Design review of a minibinder against a Caudoviricetes helix-turn-helix DNA binding domain protein

The target, a helix-turn-helix DNA binding domain protein from Caudoviricetes, has this sequence: MNDPAIEAAYRYRQQQYPNADGLVGVAREALKPVRGVHERWAARYADRYSGGALLIKALLDELAPLLYTSEELES

The starting design is an 84-residue minibinder: PSAQEVQEAMVLDLLDIFEAAAEELKRIVRESGSERSPVFIAVLENALRRIRERKADPARTVRSSPGFGAPLELWAADYRDFLQ

Predicted starting complex, target first:
Amino acid sequence: MNDPAIEAAYRYRQQQYPNADGLVGVAREALKPVRGVHERWAARYADRYSGGALLIKALLDELAPLLYTSEELES
Amino acid sequence: PSAQEVQEAMVLDLLDIFEAAAEELKRIVRESGSERSPVFIAVLENALRRIRERKADPARTVRSSPGFGAPLELWAADYRDFLQ
């Protein structure tokens, strides 16, 4: 697991909750509303290719690993 | 303003949107009283740290962008559209 959000959740929870599958679920739930913002902006620029649209898409791609698990990004 | 200044402004404005969303969510989670709140807060604080790292150097994102060399008038139009 090299997802930063999951690593942060694991580090915090390892003393209280040794079940790693539960930590993945909690990290996913915690990020859902912020991922909604990401999805809205990605949709706004999905079919645009001006220089500004490309900059926005590049930034959204940089943020995605912070907001999604690796499994979610593969789909 | 220069093309680079417009580009950096677009980067910072988008990062501000994500930062504000994560901060608001952290506040809501903190107020909820849930036993899961400390883990949610830790996840959100990590995301905020990464966003703030990006805000400290918006030029890096601009330089790596596929459209980096575009003329100022195209960037001004793109920024006006972004603000809409």
């Amino acid at each position: 697991m090299n997802d930063p959000a999951i690593e942060a959740a694991y580090r915090y929870r390892q003393q209280q909750y040794p079940n790693a599958d539960g930590l993945v679920g909690v990290a996913r739930e915690a990020l859902k509303p912020v991922r909604g913002v990401h999805e809205r902006w990605a949709a706004r620029y999905a079919d645009r290719y001006s220089g500004g649209a490309l900059l926005i898409k590049a930034l959204l791609d940089e943020l995605a690993p912070l907001l999604y698990t690796s499994e979610e990004l593969e789909s | 303003p220069s093309a680079q200044e417009v580009q950096e402004a677009m980067v910072l404005d988008l990062l501000d949107i994500f930062e504000a969303a994560a901060e608001e969510l952290k506040r809501i989670v903190r107020e909820s009283g849930s036993e899961r709140s400390p883990v949610f807060i830790a996840v959100l604080e990590n995301a905020l740290r990464r966003i703030r790292e990006r805000k400290a150097d918006p030029a890096r994102t601009v330089r790596s962008s596929p459209g980096f060399g575009a003329p100022l008038e195209l960037w001004a139009a793109d920024y006006r559209d972004f603000l809409q």

The site is mostly helical and hydrophobic. The binder's first helix lies against target Trp41, Ile56, Leu59, Leu60 and Leu63, and its second runs past target Val26, Ala30 and Leu66. The third helix meets target Glu62, while the following loop and fourth helix cover the area around target Gly51, Gly52 and Leu55. All structures and effects on binding here are computed, and none has been tested experimentally. Each variant is made from the baseline, the best design so far, and compared with it.

The first variant changes proline 66 to valine in the binder's loop, where the proline rests on target Leu54. The mutation is predicted to destabilize the complex. No reliable pose emerges, so contacts cannot explain the loss, though the rigid proline ring may help shape the loop.

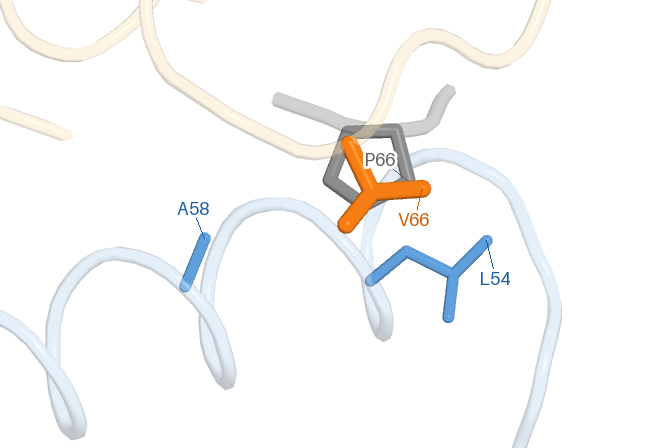
Proline 66 to valine, with the old side chain gray, the new one orange, and target Leu54 and Ala58 blue. Each close-up shows one of several predicted models, with close polar atoms joined by dashes; the text counts only contacts that most of the models share.

In the second helix, valine 39 to glutamate replaces a side chain lying against target Ala9, Tyr12 and Val26. In the model, this appears to compromise binding. The variant's placement is uncertain, but a charge would plausibly sit poorly on so nonpolar a patch.

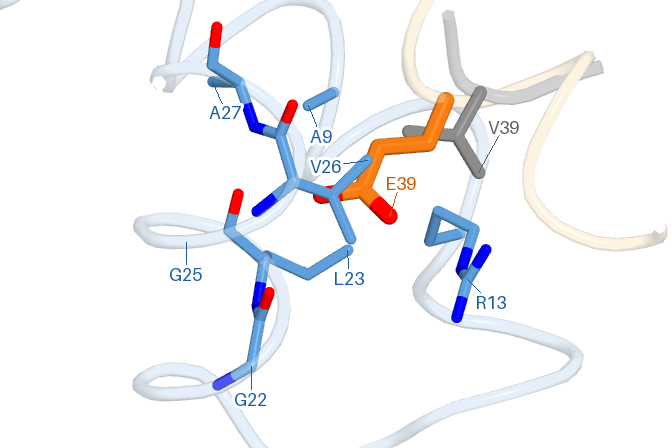
Valine 39 to glutamate, laid onto the earlier design's pose, near target Ala9, Arg13, Leu23 and Val26.

The next variant combines valine 39 to tyrosine, at that same patch, with serine 65 to tyrosine, at a loop position touching target Leu55. So edited, the binder is expected to bind less strongly. It adopts no dependable pose. Either ring could be too bulky, and their effects cannot be separated.

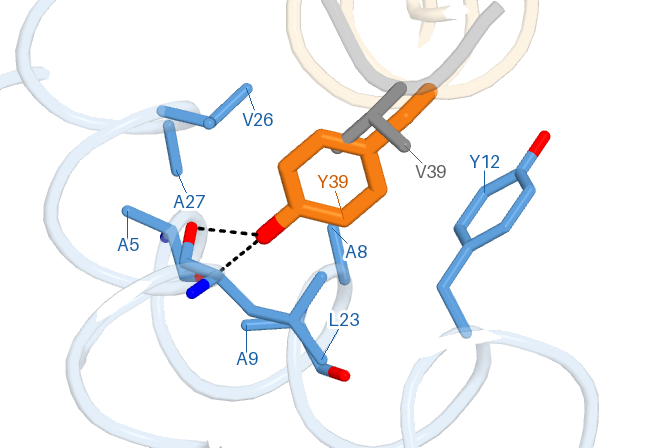
Valine 39 to tyrosine, near target Ala9, Tyr12, Leu23 and Val26.

Aspartate 78 to tyrosine alters a fourth-helix residue that hydrogen bonds to target Ser50 and the backbone of target Gly52. The predicted outcome is a loss of binding. The new contacts are unresolved, but tyrosine probably cannot reproduce the bonds a compact carboxylate makes at the start of a target helix.

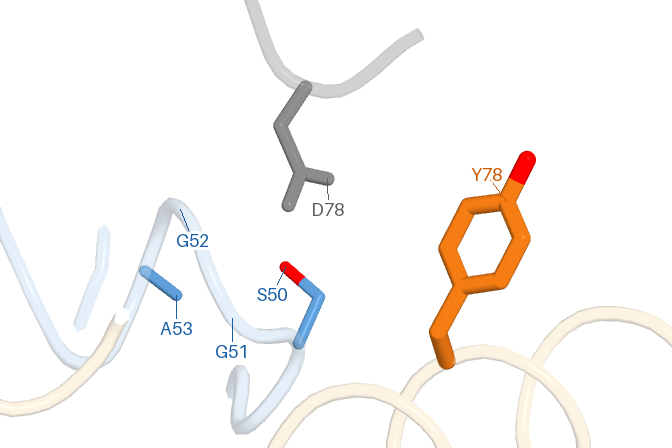
Aspartate 78 to tyrosine, laid onto the earlier design's pose, beside target Ser50, Gly51, Gly52 and Ala53.

Arginine 50 to leucine changes a second-helix residue that leans on target Leu66. Computed affinity is maintained, and the baseline stays. Leucine keeps that contact, while binder Gln7 reaches target Leu55 and binder Asn46 hydrogen bonds to target Arg11. The position seems to rely on nonpolar contact more than on charge.

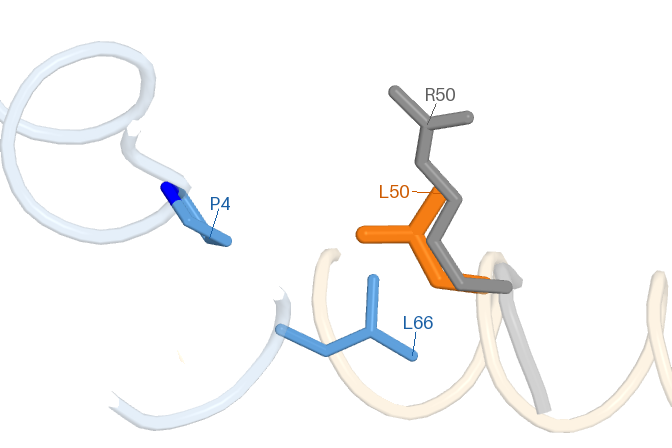
Arginine 50 to leucine, with target Pro4 and Leu66.

In the first helix, phenylalanine 18 to asparagine replaces a ring seated among target Val37, His38, Leu60, Leu63 and Leu67. This variant is predicted to bind far less tightly than the baseline. It cannot be placed with confidence. A small polar amide would likely leave this largely hydrophobic pocket unfilled.

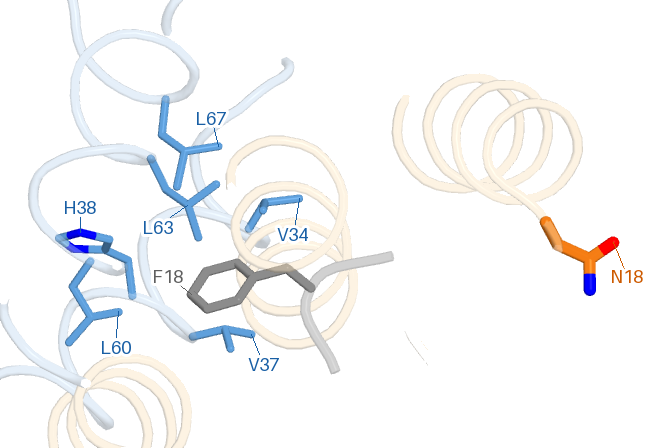
Phenylalanine 18 to asparagine, laid onto the earlier design's pose, among target Val37, His38, Leu60, Leu63 and Leu67.

Asparagine 46 to glutamate affects a second-helix residue touching target Ala8. The modeled complex is about as stable as before, and the mutation is not kept. Glutamate meets target Pro4 instead, while binder Phe40 loses target Glu29 and binder Val43 loses target Ala9. This edge of the site seems to tolerate some rearrangement.

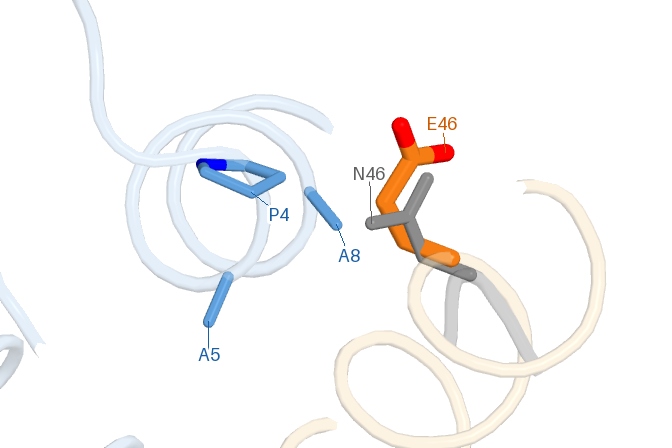
Asparagine 46 to glutamate, with target Pro4, Ala5 and Ala8.

In the third helix, threonine 61 to isoleucine replaces a residue that touches target Leu59 and hydrogen bonds to target Glu62. This appears to boost predicted binding, and the variant becomes the baseline. Isoleucine gives up the hydrogen bond but lies against both residues, and binder Arg54 gains contact with target Leu66. The added nonpolar surface probably outweighs the lost bond.

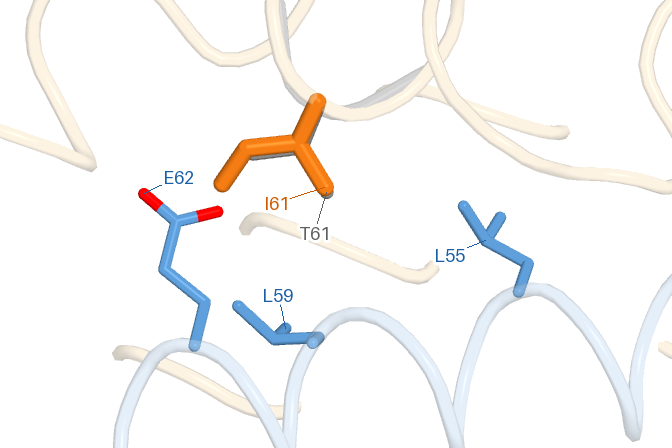
Threonine 61 to isoleucine, with target Leu55, Leu59 and Glu62.

Arginine 36 to lysine changes a second-helix residue that forms a salt bridge with target Glu29. The binder is expected to bind about as strongly, so arginine stays. Lysine rests on target Val26 without the bridge, suggesting that the bridge adds little or that the new contact offsets its loss.

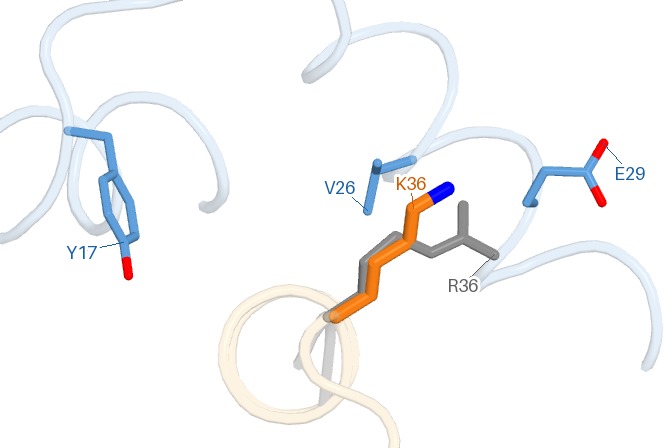
Arginine 36 to lysine, with target Tyr17, Val26 and Glu29.

Methionine 10 to valine alters a first-helix side chain that reaches target Gly52 and Ile56. The computed result is a large loss of binding. Valine only grazes target Ile56, and binder Leu14 and Phe82 lose that residue too. Binder Ile61 parts from target Glu62, although binder Asp81 gains a salt bridge to target Arg44. Methionine's length likely holds together the hydrophobic cluster around target Ile56.

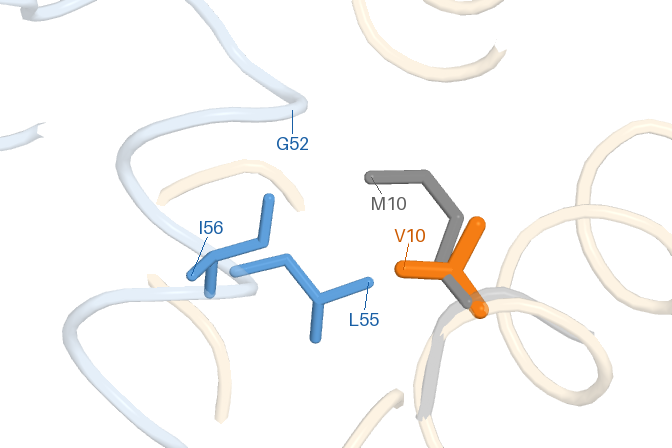
Methionine 10 to valine, with target Gly52, Leu55 and Ile56.

In the fourth helix, tryptophan 75 to isoleucine replaces a ring covering target Gly51, Gly52 and Leu55. Predicted affinity improves greatly, and the mutation joins Ile61 in the baseline. The new side chain touches only target Gly51, while binder Val62 now meets target Leu55. The bulky indole may have kept the third helix from settling against the target.

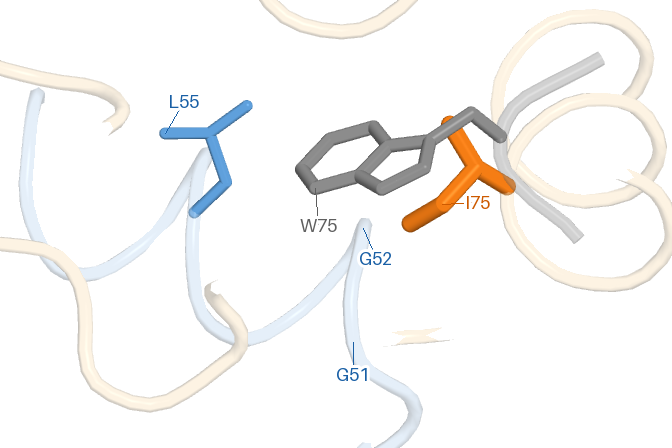
Tryptophan 75 to isoleucine, with target Gly51, Gly52 and Leu55.

Valine 11 to isoleucine changes a first-helix residue set against target Leu55 and Leu59. This variant is modeled as binding less tightly than the baseline. Isoleucine keeps both partners, but binder Val62 loses target Leu55. The extra carbon may crowd a space that is already filled.

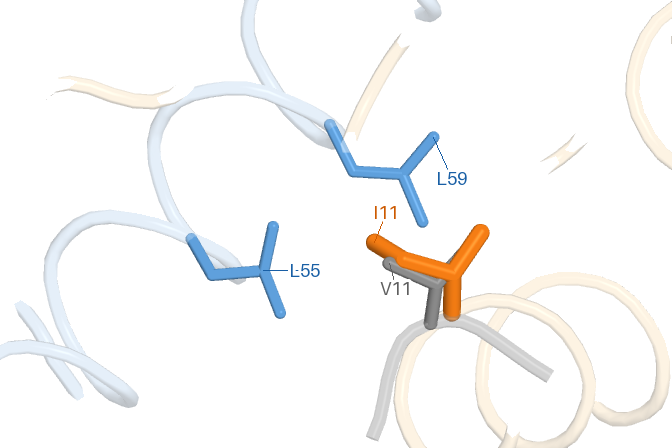
Valine 11 to isoleucine, with target Leu55 and Leu59.

Phenylalanine 40 to tyrosine modifies a second-helix ring lying on target Val26, Glu29 and Ala30. The predicted stability of the complex is essentially unchanged, and phenylalanine stays. Tyrosine keeps target Val26 and Ala30 and hydrogen bonds to target Glu29, while binder Arg36 gains target Val26. However, binder Arg49 nears the like-charged target Arg11, and binder Val62 loses target Leu55. These changes may simply cancel.

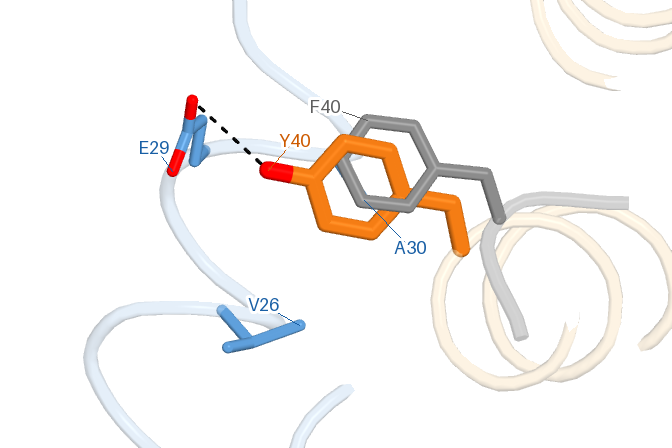
Phenylalanine 40 to tyrosine, with target Val26, Glu29 and Ala30.

Phenylalanine 40 to methionine, at that same patch, comes paired with glycine 67 to phenylalanine, at a loop position that just brushes target Gly51 and Leu54. In the model, the pair appears to compromise binding severely. Methionine keeps target Glu29 and Ala30 but not Val26. The new ring meets target Leu54, while binder Pro66 loses that residue and binder Ser65 loses target Leu55. A distorted loop, the missing ring at position 40, or both could be responsible.

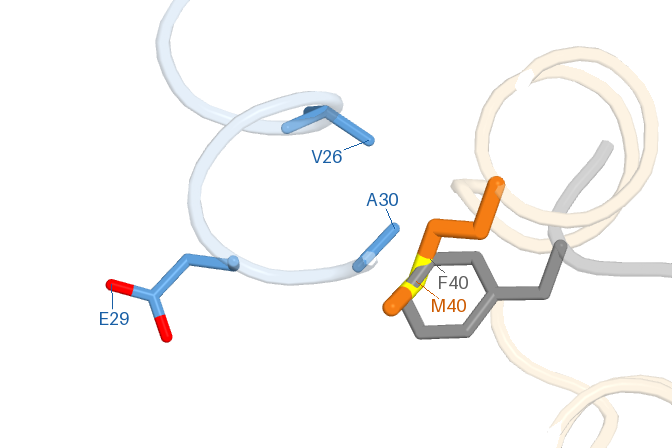
Phenylalanine 40 to methionine, with target Val26, Glu29 and Ala30.

Another pair changes leucine 25 to alanine, where the first helix touches target Pro33, and alanine 47 to valine, where the second helix skims target Leu31. With both, the binder is expected to bind more strongly, and they enter the baseline. Binder Ala25 keeps target Pro33, and binder Val47 reaches target Leu67. Binder Phe18 and Ala21 gain target Val34 and binder Ile61 gains target Ala58, though binder Arg54 loses target Leu66. Redistributing bulk may seat the helices more closely, but neither mutation can be credited alone.

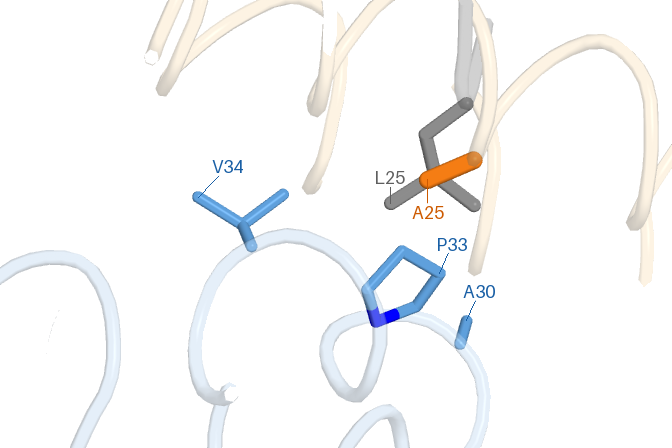
Leucine 25 to alanine, with target Ala30, Pro33 and Val34.

Leucine 15 to phenylalanine changes a first-helix residue resting on target Leu59 and Leu63. The predicted outcome is a loss of binding, so leucine stays. The ring keeps both partners, and binder Met10 and Ile51 gain target Leu55 and Leu63, respectively. Meanwhile binder Ala21, Ile61 and Val62 lose target Val34, Ala58 and Leu55, respectively. The larger side chain probably props neighboring surfaces apart.

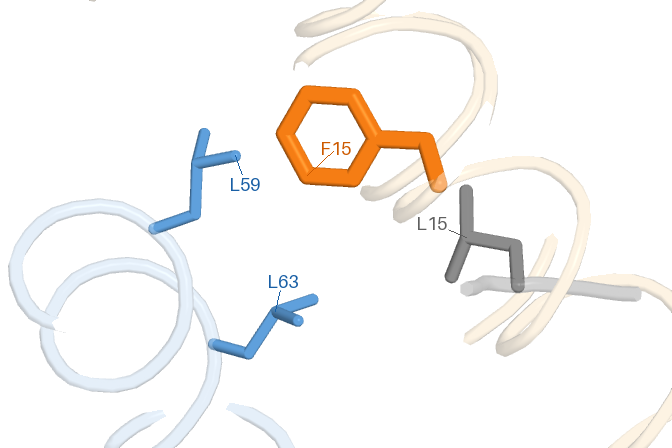
Leucine 15 to phenylalanine, with target Leu59 and Leu63.

The best design overall carries threonine 61 to isoleucine, tryptophan 75 to isoleucine, leucine 25 to alanine and alanine 47 to valine. It is predicted to bind far better than the start, with a confidently modeled interface. Its sequence is: PSAQEVQEAMVLDLLDIFEAAAEEAKRIVRESGSERSPVFIAVLENVLRRIRERKADPARIVRSSPGFGAPLELIAADYRDFLQ

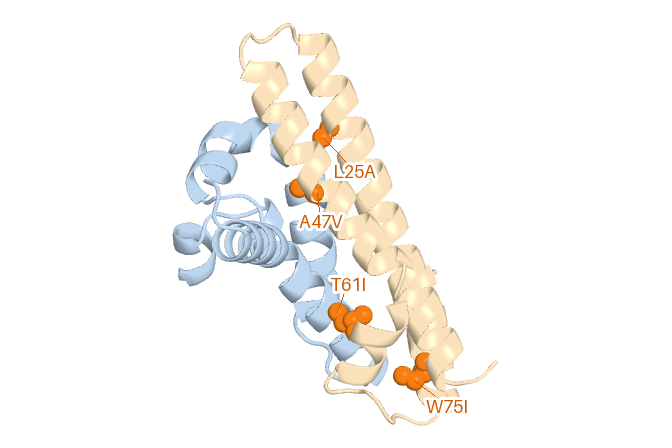
The whole final complex, with the target pale blue, the binder pale orange and the side chains that differ from the start as orange spheres.

For this target, the predictions favor a closely fitted hydrophobic face on the binder's first helix. That means a long side chain at Met10 to reach target Ile56, a large nonpolar one at Phe18, and no added bulk at Val11 or Leu15. They prefer isoleucine to threonine at binder position 61 and to tryptophan at 75, and they favor Ala25 and Val47 as a pair. Contact between binder Val62 and target Leu55 accompanies a large predicted gain, though one variant loses it at no net cost.

Around that core, the predictions favor keeping binder Pro66 in the loop and Asp78 for its hydrogen bonds. Valine is preferred to glutamate at binder position 39, although it is not among the final design's contacts. Binder position 40 accepts phenylalanine or tyrosine, and positions 36, 46 and 50 tolerate the substitutions tried. The changes to avoid are shortening the hydrophobic anchors or making them polar, and enlarging the first-helix residues that face target Leu59. Aromatic rings at binder positions 65 and 67 also warrant caution, though each was tried only alongside another mutation.